A tyrosine on a helix near the start of this bacterial HEPN domain-containing protein offers a binder both an aromatic face and a hydroxyl. Around it lie small and medium hydrophobic side chains, with glutamates farther along. Our binder is a nanobody, and every structure and outcome here is a model's prediction, plausible but untested.

Target: MKHDAAVGNALVLYRLESAGEKLTAAKDLLENKHYKDSVSRSYYAIFTAARALLATRQLDSSKHSGVISLFNQHFVKNGFICKDASKWLERAKLYREQADYGDFYIVSREEAEAQIKSATQFIEEVEKAIEKTK

Starting nanobody: QVQLQESGGGLVQAGGSLRLSCAASGRTSGIVVMGWFRQAPGTEREFVAAITTSGASTYYADSVKGRFTISIDKAKNTVYLQMNSLKPEDTAVYYCAALVQRGDDVFPAYWGQGTQVTVSS

A model of the two together, with the target as the first chain:
Amino acid sequence: MKHDAAVGNALVLYRLESAGEKLTAAKDLLENKHYKDSVSRSYYAIFTAARALLATRQLDSSKHSGVISLFNQHFVKNGFICKDASKWLERAKLYREQADYGDFYIVSREEAEAQIKSATQFIEEVEKAIEKTK
Amino acid sequence: QVQLQESGGGLVQAGGSLRLSCAASGRTSGIVVMGWFRQAPGTEREFVAAITTSGASTYYADSVKGRFTISIDKAKNTVYLQMNSLKPEDTAVYYCAALVQRGDDVFPAYWGQGTQVTVSS
């Protein structure tokens, strides 16, 4: 799905704020020992931030795999954003898929902490990349 | 439906100030971003500034950064643009826009009718 180029900057702003809110929620859930929910929030923080970067070029997809494909094709392959960002996004997709399809999936505190770290780094790299598009 | 009404435009000398207002009415509960755009004759509509309805995040075009300030009064569903140190190149019709969220999707903006700002040298 594409959107009007004129409103792209406003959409980027909203998605970055939303990603930050999801990261804050992930940290709160970790503190309260809700590790599965914490990993879920970290995952959506990463995904929402990826969509923020895609919005700088009026790109979007209704599927997580589509978001990852567009992100890699338009920003990672050409070195616009570091390869670690691709790894964090792909890993987050895998964790979401395990949570959605694993009947007895259990999340450790260490996994939740690692995902918060990955999401924090991902958002930082996306913010740098968005600044470069200006 | 969302209706947007801009006000506060006018004629001002270079170096002067104006404050634009945009009141939102109708089904406003889904509005997540409000912003200002402008269009001079013969040009494309360009982004000026945006604010999230929480008020926590703002963003400005480089051409207005440091001179313009966007703010929101959530109780009145009204966004403001304080324009200082105005220049003749700021002359344009200024449009208010609102982005509405539905689920995980953000729909295209609703637009106001515009208010003219003219900056004389």

Numbering runs sequentially along each chain, without an antibody scheme. That tyrosine is the target's Tyr14. Every edit is to the nanobody, and each mutant is compared with the parent, the best design so far.

## Ala56Phe

What does an aromatic ring do at position 56? Ala56, in CDR2, only grazes the target's Glu17.

Prediction: Ala56Phe leaves binding essentially unchanged, and the parent stays. The ring also just brushes Glu17, so its extra surface apparently goes unused.

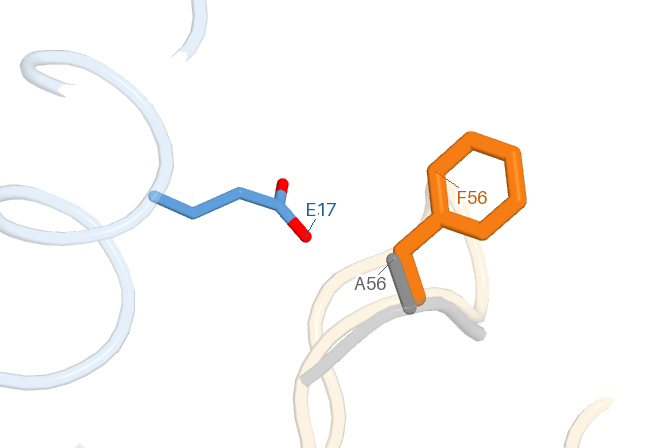
Ala56Phe near Glu17, with the old side chain gray, the new one orange and target residues blue. The close-ups each come from a single predicted structure, whose polar contacts are dashed; the description keeps to bonds found in a majority of the models.

## Ala56Tyr

What if that ring carries a hydroxyl? Ala56Tyr replaces the same alanine at the fringe of the target's Glu17.

Prediction: Binding is again about the same, and the edit is not kept. The model cannot place this mutant reliably, so the hydroxyl's role is unknown.

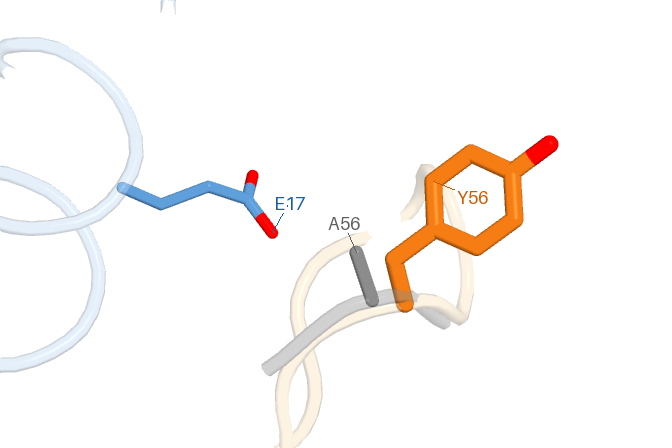
Ala56Tyr beside the target's Glu17.

## Val32Phe and Thr52Leu

Is there room for two larger hydrophobic residues? Val32 in CDR1 rests against the target's Tyr14, while Thr52 in CDR2 touches Leu13 and hydrogen-bonds to Glu17.

Prediction: Together, Val32Phe and Thr52Leu diminish binding and are dropped. No dependable structure emerges. Leucine cannot make threonine's hydrogen bond, and phenylalanine may crowd Tyr14, but their effects cannot be separated.

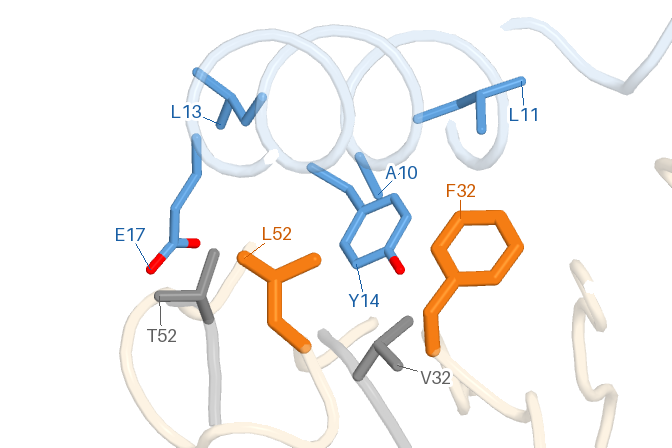
Val32Phe and Thr52Leu with the target's Ala10, Leu11, Leu13, Tyr14 and Glu17.

## Gly55Tyr

What happens when a CDR2 glycine acquires a large side chain? Before the Gly55Tyr edit, this position makes no consistent contact with the target.

Prediction: The complex is greatly stabilized, and this mutant becomes the parent. Tyr55 lies against the target's Glu17 and Glu21, probably helping by covering the carbon stems of their side chains.

Other contacts shift too. The nanobody's Phe107 gains the target's Leu11 and Tyr14, and its Trp111 gains Ala6. Meanwhile, its Ala50 leaves Ala10, Ser57 leaves Leu13, and Tyr59 loses a hydrogen bond to Lys134. Some of the benefit may come from this resettling.

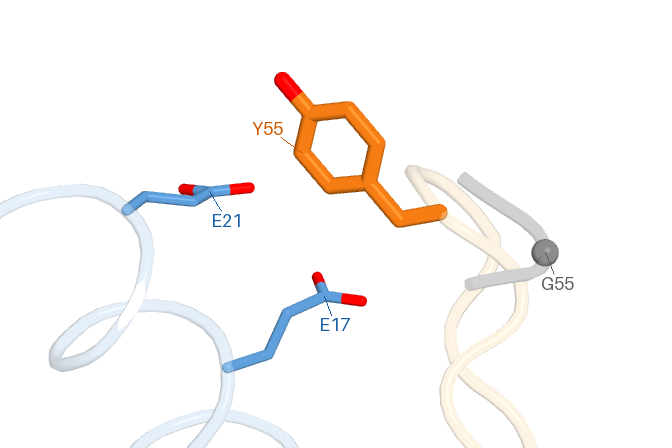
Gly55Tyr alongside the target's Glu17 and Glu21.

## Leu99Asn

Can a polar side chain stand in for a CDR3 leucine? Leu99Asn replaces a residue that sits against the target's Ala10 and Leu11.

Prediction: Binding falls sharply, so leucine stays. The mutant's placement is uncertain, but an amide would likely shed water here without finding a hydrogen-bond partner among these nonpolar side chains.

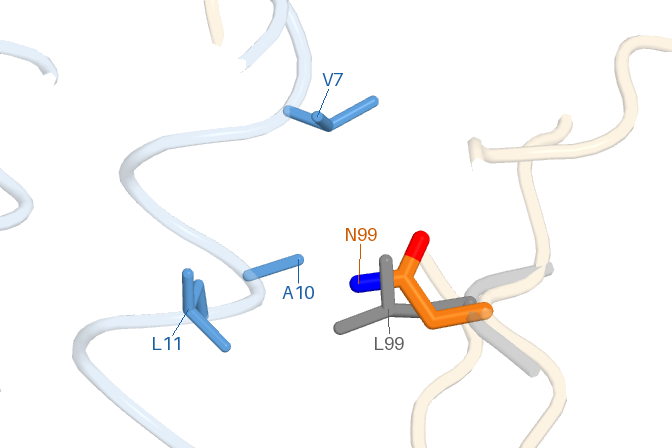
Leu99Asn overlaid on the parent's pose, with the target's Val7, Ala10 and Leu11.

## Leu99Tyr

How about an aromatic residue there? Leu99Tyr puts a ring where leucine meets the target's Ala10 and Leu11.

Prediction: This edit strongly destabilizes the complex and is discarded. The model settles on no clear arrangement. A long, rigid ring may not fit the space leucine fills.

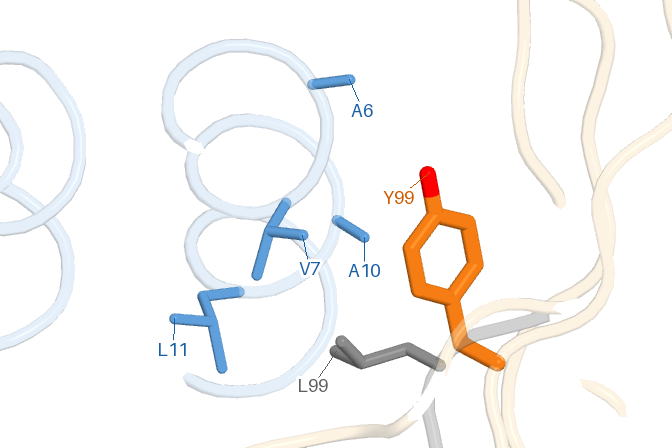
Leu99Tyr with the target's Ala6, Val7, Ala10 and Leu11.

## Val32Ala

How much side chain does position 32 need? Val32Ala trims the CDR1 valine that leans on the target's Tyr14.

Prediction: Binding is greatly diminished, and the parent keeps valine. Ala32 still reaches Tyr14, but the nanobody's Val33 loses the target's Ala10, and its Trp111 loses Ala6. Valine's bulk may help seat the wider binding surface.

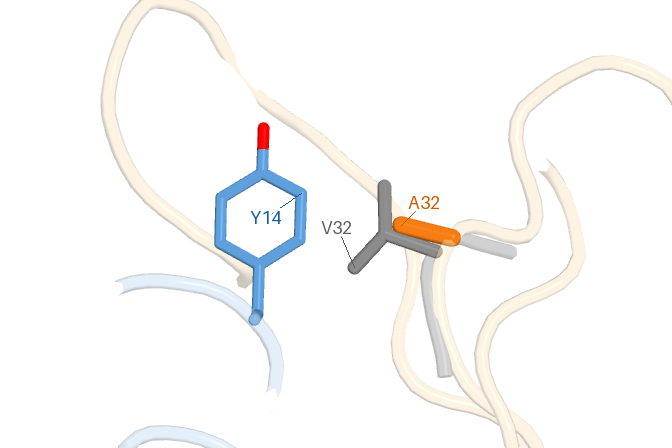
Val32Ala against the target's Tyr14.

## Leu99Ile

Does shape matter when size stays the same? Leu99Ile moves the branch point of the side chain touching the target's Ala10 and Leu11.

Prediction: The complex is destabilized, though less than with asparagine or tyrosine, and leucine remains. Ile99 touches Val7 and Ala10 but misses Leu11. Taken together, these mutants suggest that the spot needs both leucine's hydrophobicity and its shape.

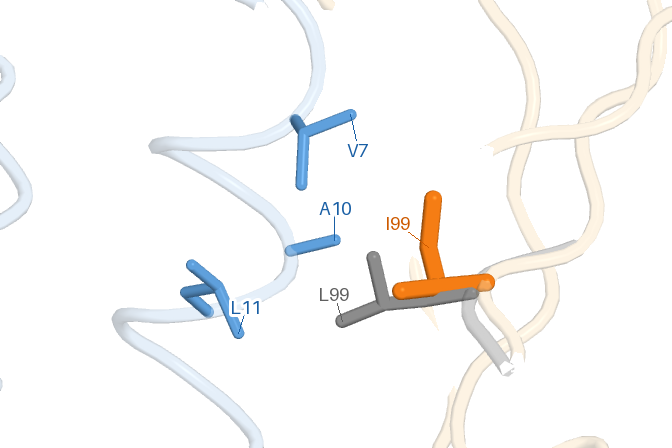
Leu99Ile among the target's Val7, Ala10 and Leu11.

## Ile51Val

What does removing one carbon do at position 51? Ile51, in CDR2, has only glancing contact with the target's Leu13.

Prediction: Ile51Val makes no appreciable difference to binding, so the parent stands. Valine is just as marginal a neighbor to Leu13, which may explain the indifference.

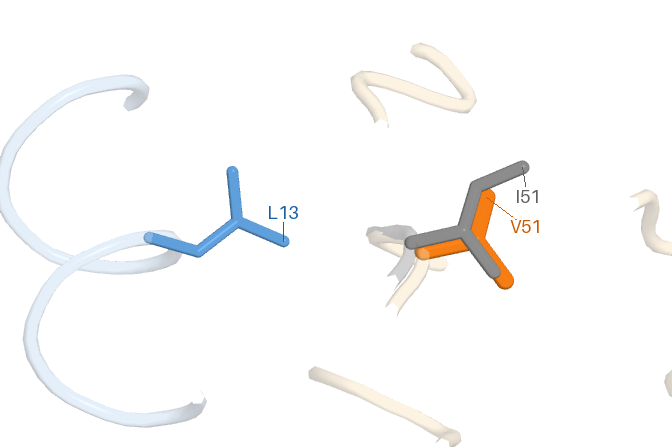
Ile51Val near the target's Leu13.

## Ser54Lys and Ser57Asn

Can longer polar residues replace two CDR2 serines? Ser54 and Ser57 each hydrogen-bond to the target's Glu17, and Ser57 also rests against it.

Prediction: Ser54Lys and Ser57Asn together boost binding, and both pass into the new parent. Lys54 trades Glu17 for a salt bridge with the target's Glu21, while Asn57 keeps a hydrogen bond to Glu17. The nanobody's Tyr55 also gains a hydrogen bond to Glu21. Giving both glutamates polar partners plausibly explains the gain, although neither edit is tested alone.

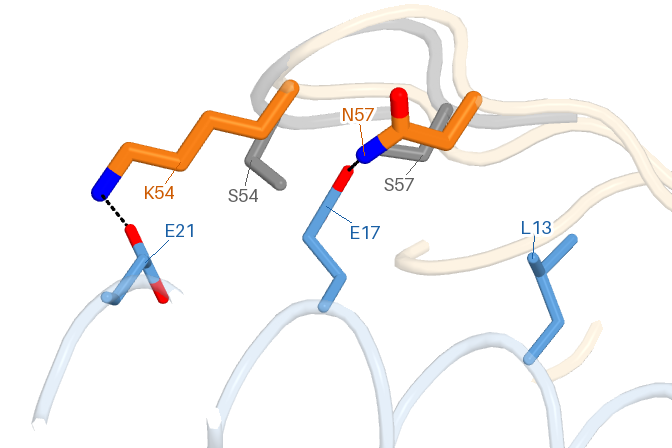
Ser54Lys and Ser57Asn with the target's Leu13, Glu17 and Glu21.

## Val33Phe

Does position 33 have space for a ring? Val33Phe enlarges a CDR1 residue that contacts the target's Ala10 and Tyr14.

Prediction: A large loss of binding rules this mutant out. Its structure is unreliable, but valine already lies close to the helix, so phenylalanine may push the partners apart.

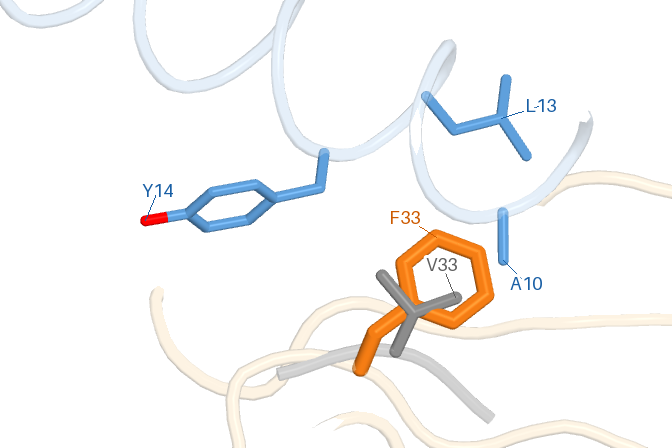
Val33Phe with the target's Ala10, Leu13 and Tyr14.

## Tyr59Asp

What if a broad aromatic residue becomes a short acidic one? Tyr59, in CDR2, spreads across the target's Asn9, Val12, Leu13, Ile130 and Lys134.

Prediction: Tyr59Asp stabilizes the complex and becomes the parent. Asp59 touches only Leu13, so its own contacts do not explain the gain. The nanobody's Asp62 is no longer close to the target's Glu131, however, and relief of that repulsion may contribute.

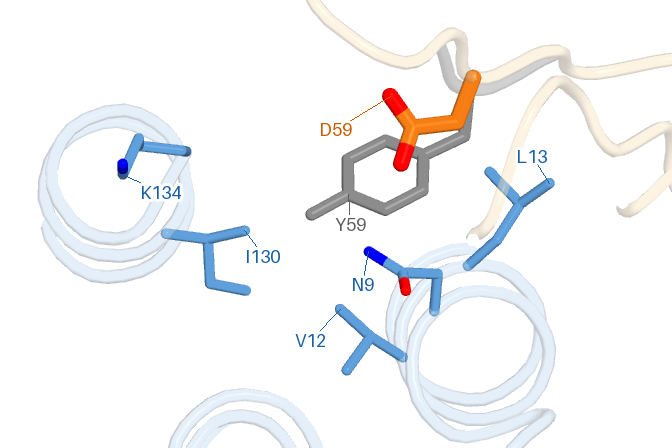
Tyr59Asp with the target's Asn9, Val12, Leu13, Ile130 and Lys134.

## Ala109Ser

Does an added hydroxyl matter at position 109? Ala109, in CDR3, touches the target's Val7.

Prediction: Ala109Ser has little effect on binding and is not carried forward. Serine keeps the Val7 contact, suggesting that either small residue serves.

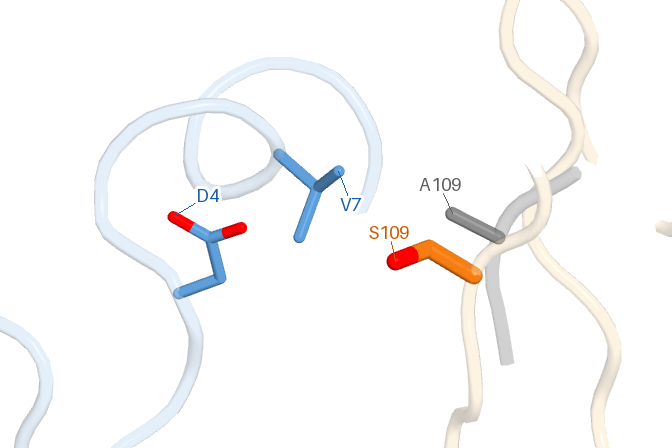
Ala109Ser near the target's Asp4 and Val7.

## Thr52His and Asp105Gln

Can two polar contacts take different chemistry? Thr52 touches the target's Leu13 and Glu17, hydrogen-bonding to the latter, while Asp105 in CDR3 forms a salt bridge with the target's Arg51.

Prediction: Thr52His with Asp105Gln severely destabilizes the complex, and both are rejected. The model gives no trustworthy placement. Histidine may be too bulky, and glutamine lacks the charge for a salt bridge, so either or both could be responsible.

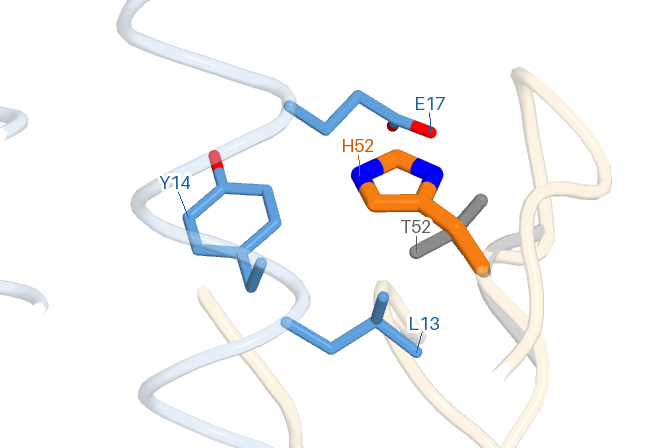
Thr52His overlaid on the parent's pose, with the target's Leu13, Tyr14 and Glu17.

## Thr52Asp

How does aspartate fare at position 52? Thr52Asp alone replaces the threonine that touches the target's Leu13 and hydrogen-bonds to Glu17.

Prediction: Binding drops steeply, and threonine stays. Although the mutant's geometry is unresolved, aspartate would likely repel Glu17. A need for a compact, neutral hydrogen-bond donor would fit this result and both paired edits at this position.

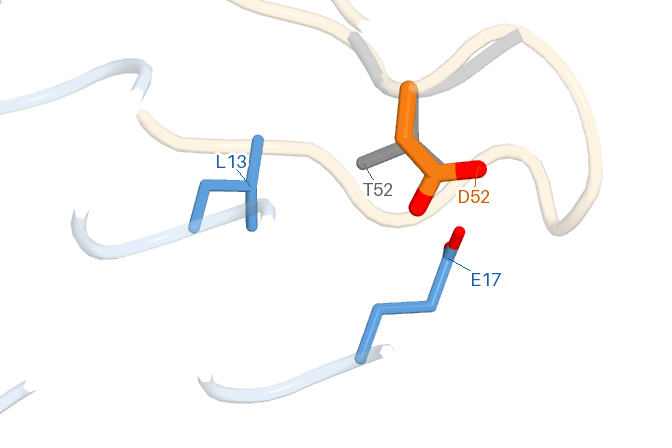
Thr52Asp overlaid on the parent's pose, with the target's Leu13 and Glu17.

## The resulting design

The best design carries Ser54Lys, Gly55Tyr, Ser57Asn and Tyr59Asp, all in CDR2. It is predicted to bind far better than the starting nanobody, with a confidently modelled interface.

Final nanobody: QVQLQESGGGLVQAGGSLRLSCAASGRTSGIVVMGWFRQAPGTEREFVAAITTKYANTDYADSVKGRFTISIDKAKNTVYLQMNSLKPEDTAVYYCAALVQRGDDVFPAYWGQGTQVTVSS

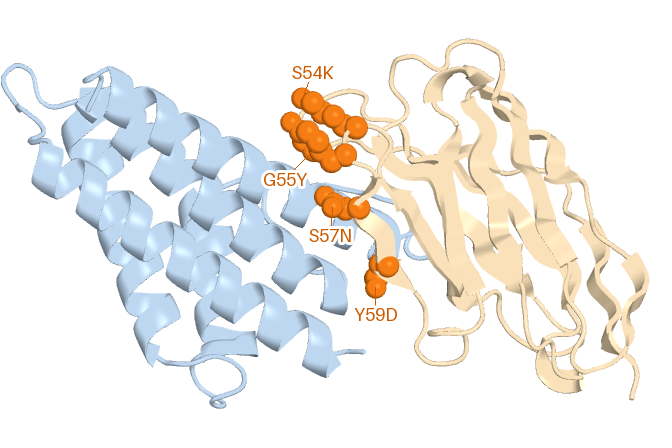
The final complex, with the target pale blue, the nanobody pale orange and the changed side chains as orange spheres.

## What this target wants

The predictions favor closely fitted hydrophobic side chains against the target's Val7, Ala10, Leu11 and Tyr14: valine at nanobody positions 32 and 33, and leucine at 99. The nanobody's Phe37, Phe47, Phe107 and Trp111 extend this surface, and its Gln101 hydrogen-bonds to Tyr14, though none of these is varied.

At the target's Glu17 and Glu21, the predictions favor a tyrosine at nanobody position 55, threonine at 52, and the pairing of Lys54 with Asn57. Aspartate is preferred to tyrosine at 59. The nanobody's Asp105 supplies a salt bridge to Arg51, but its separate worth is untested.

The edits to avoid are shrinking Val32, putting a ring at 33, making Leu99 polar, aromatic or differently branched, and placing an acid at 52. The substitutions tried at 51, 56 and 109 barely move predicted binding.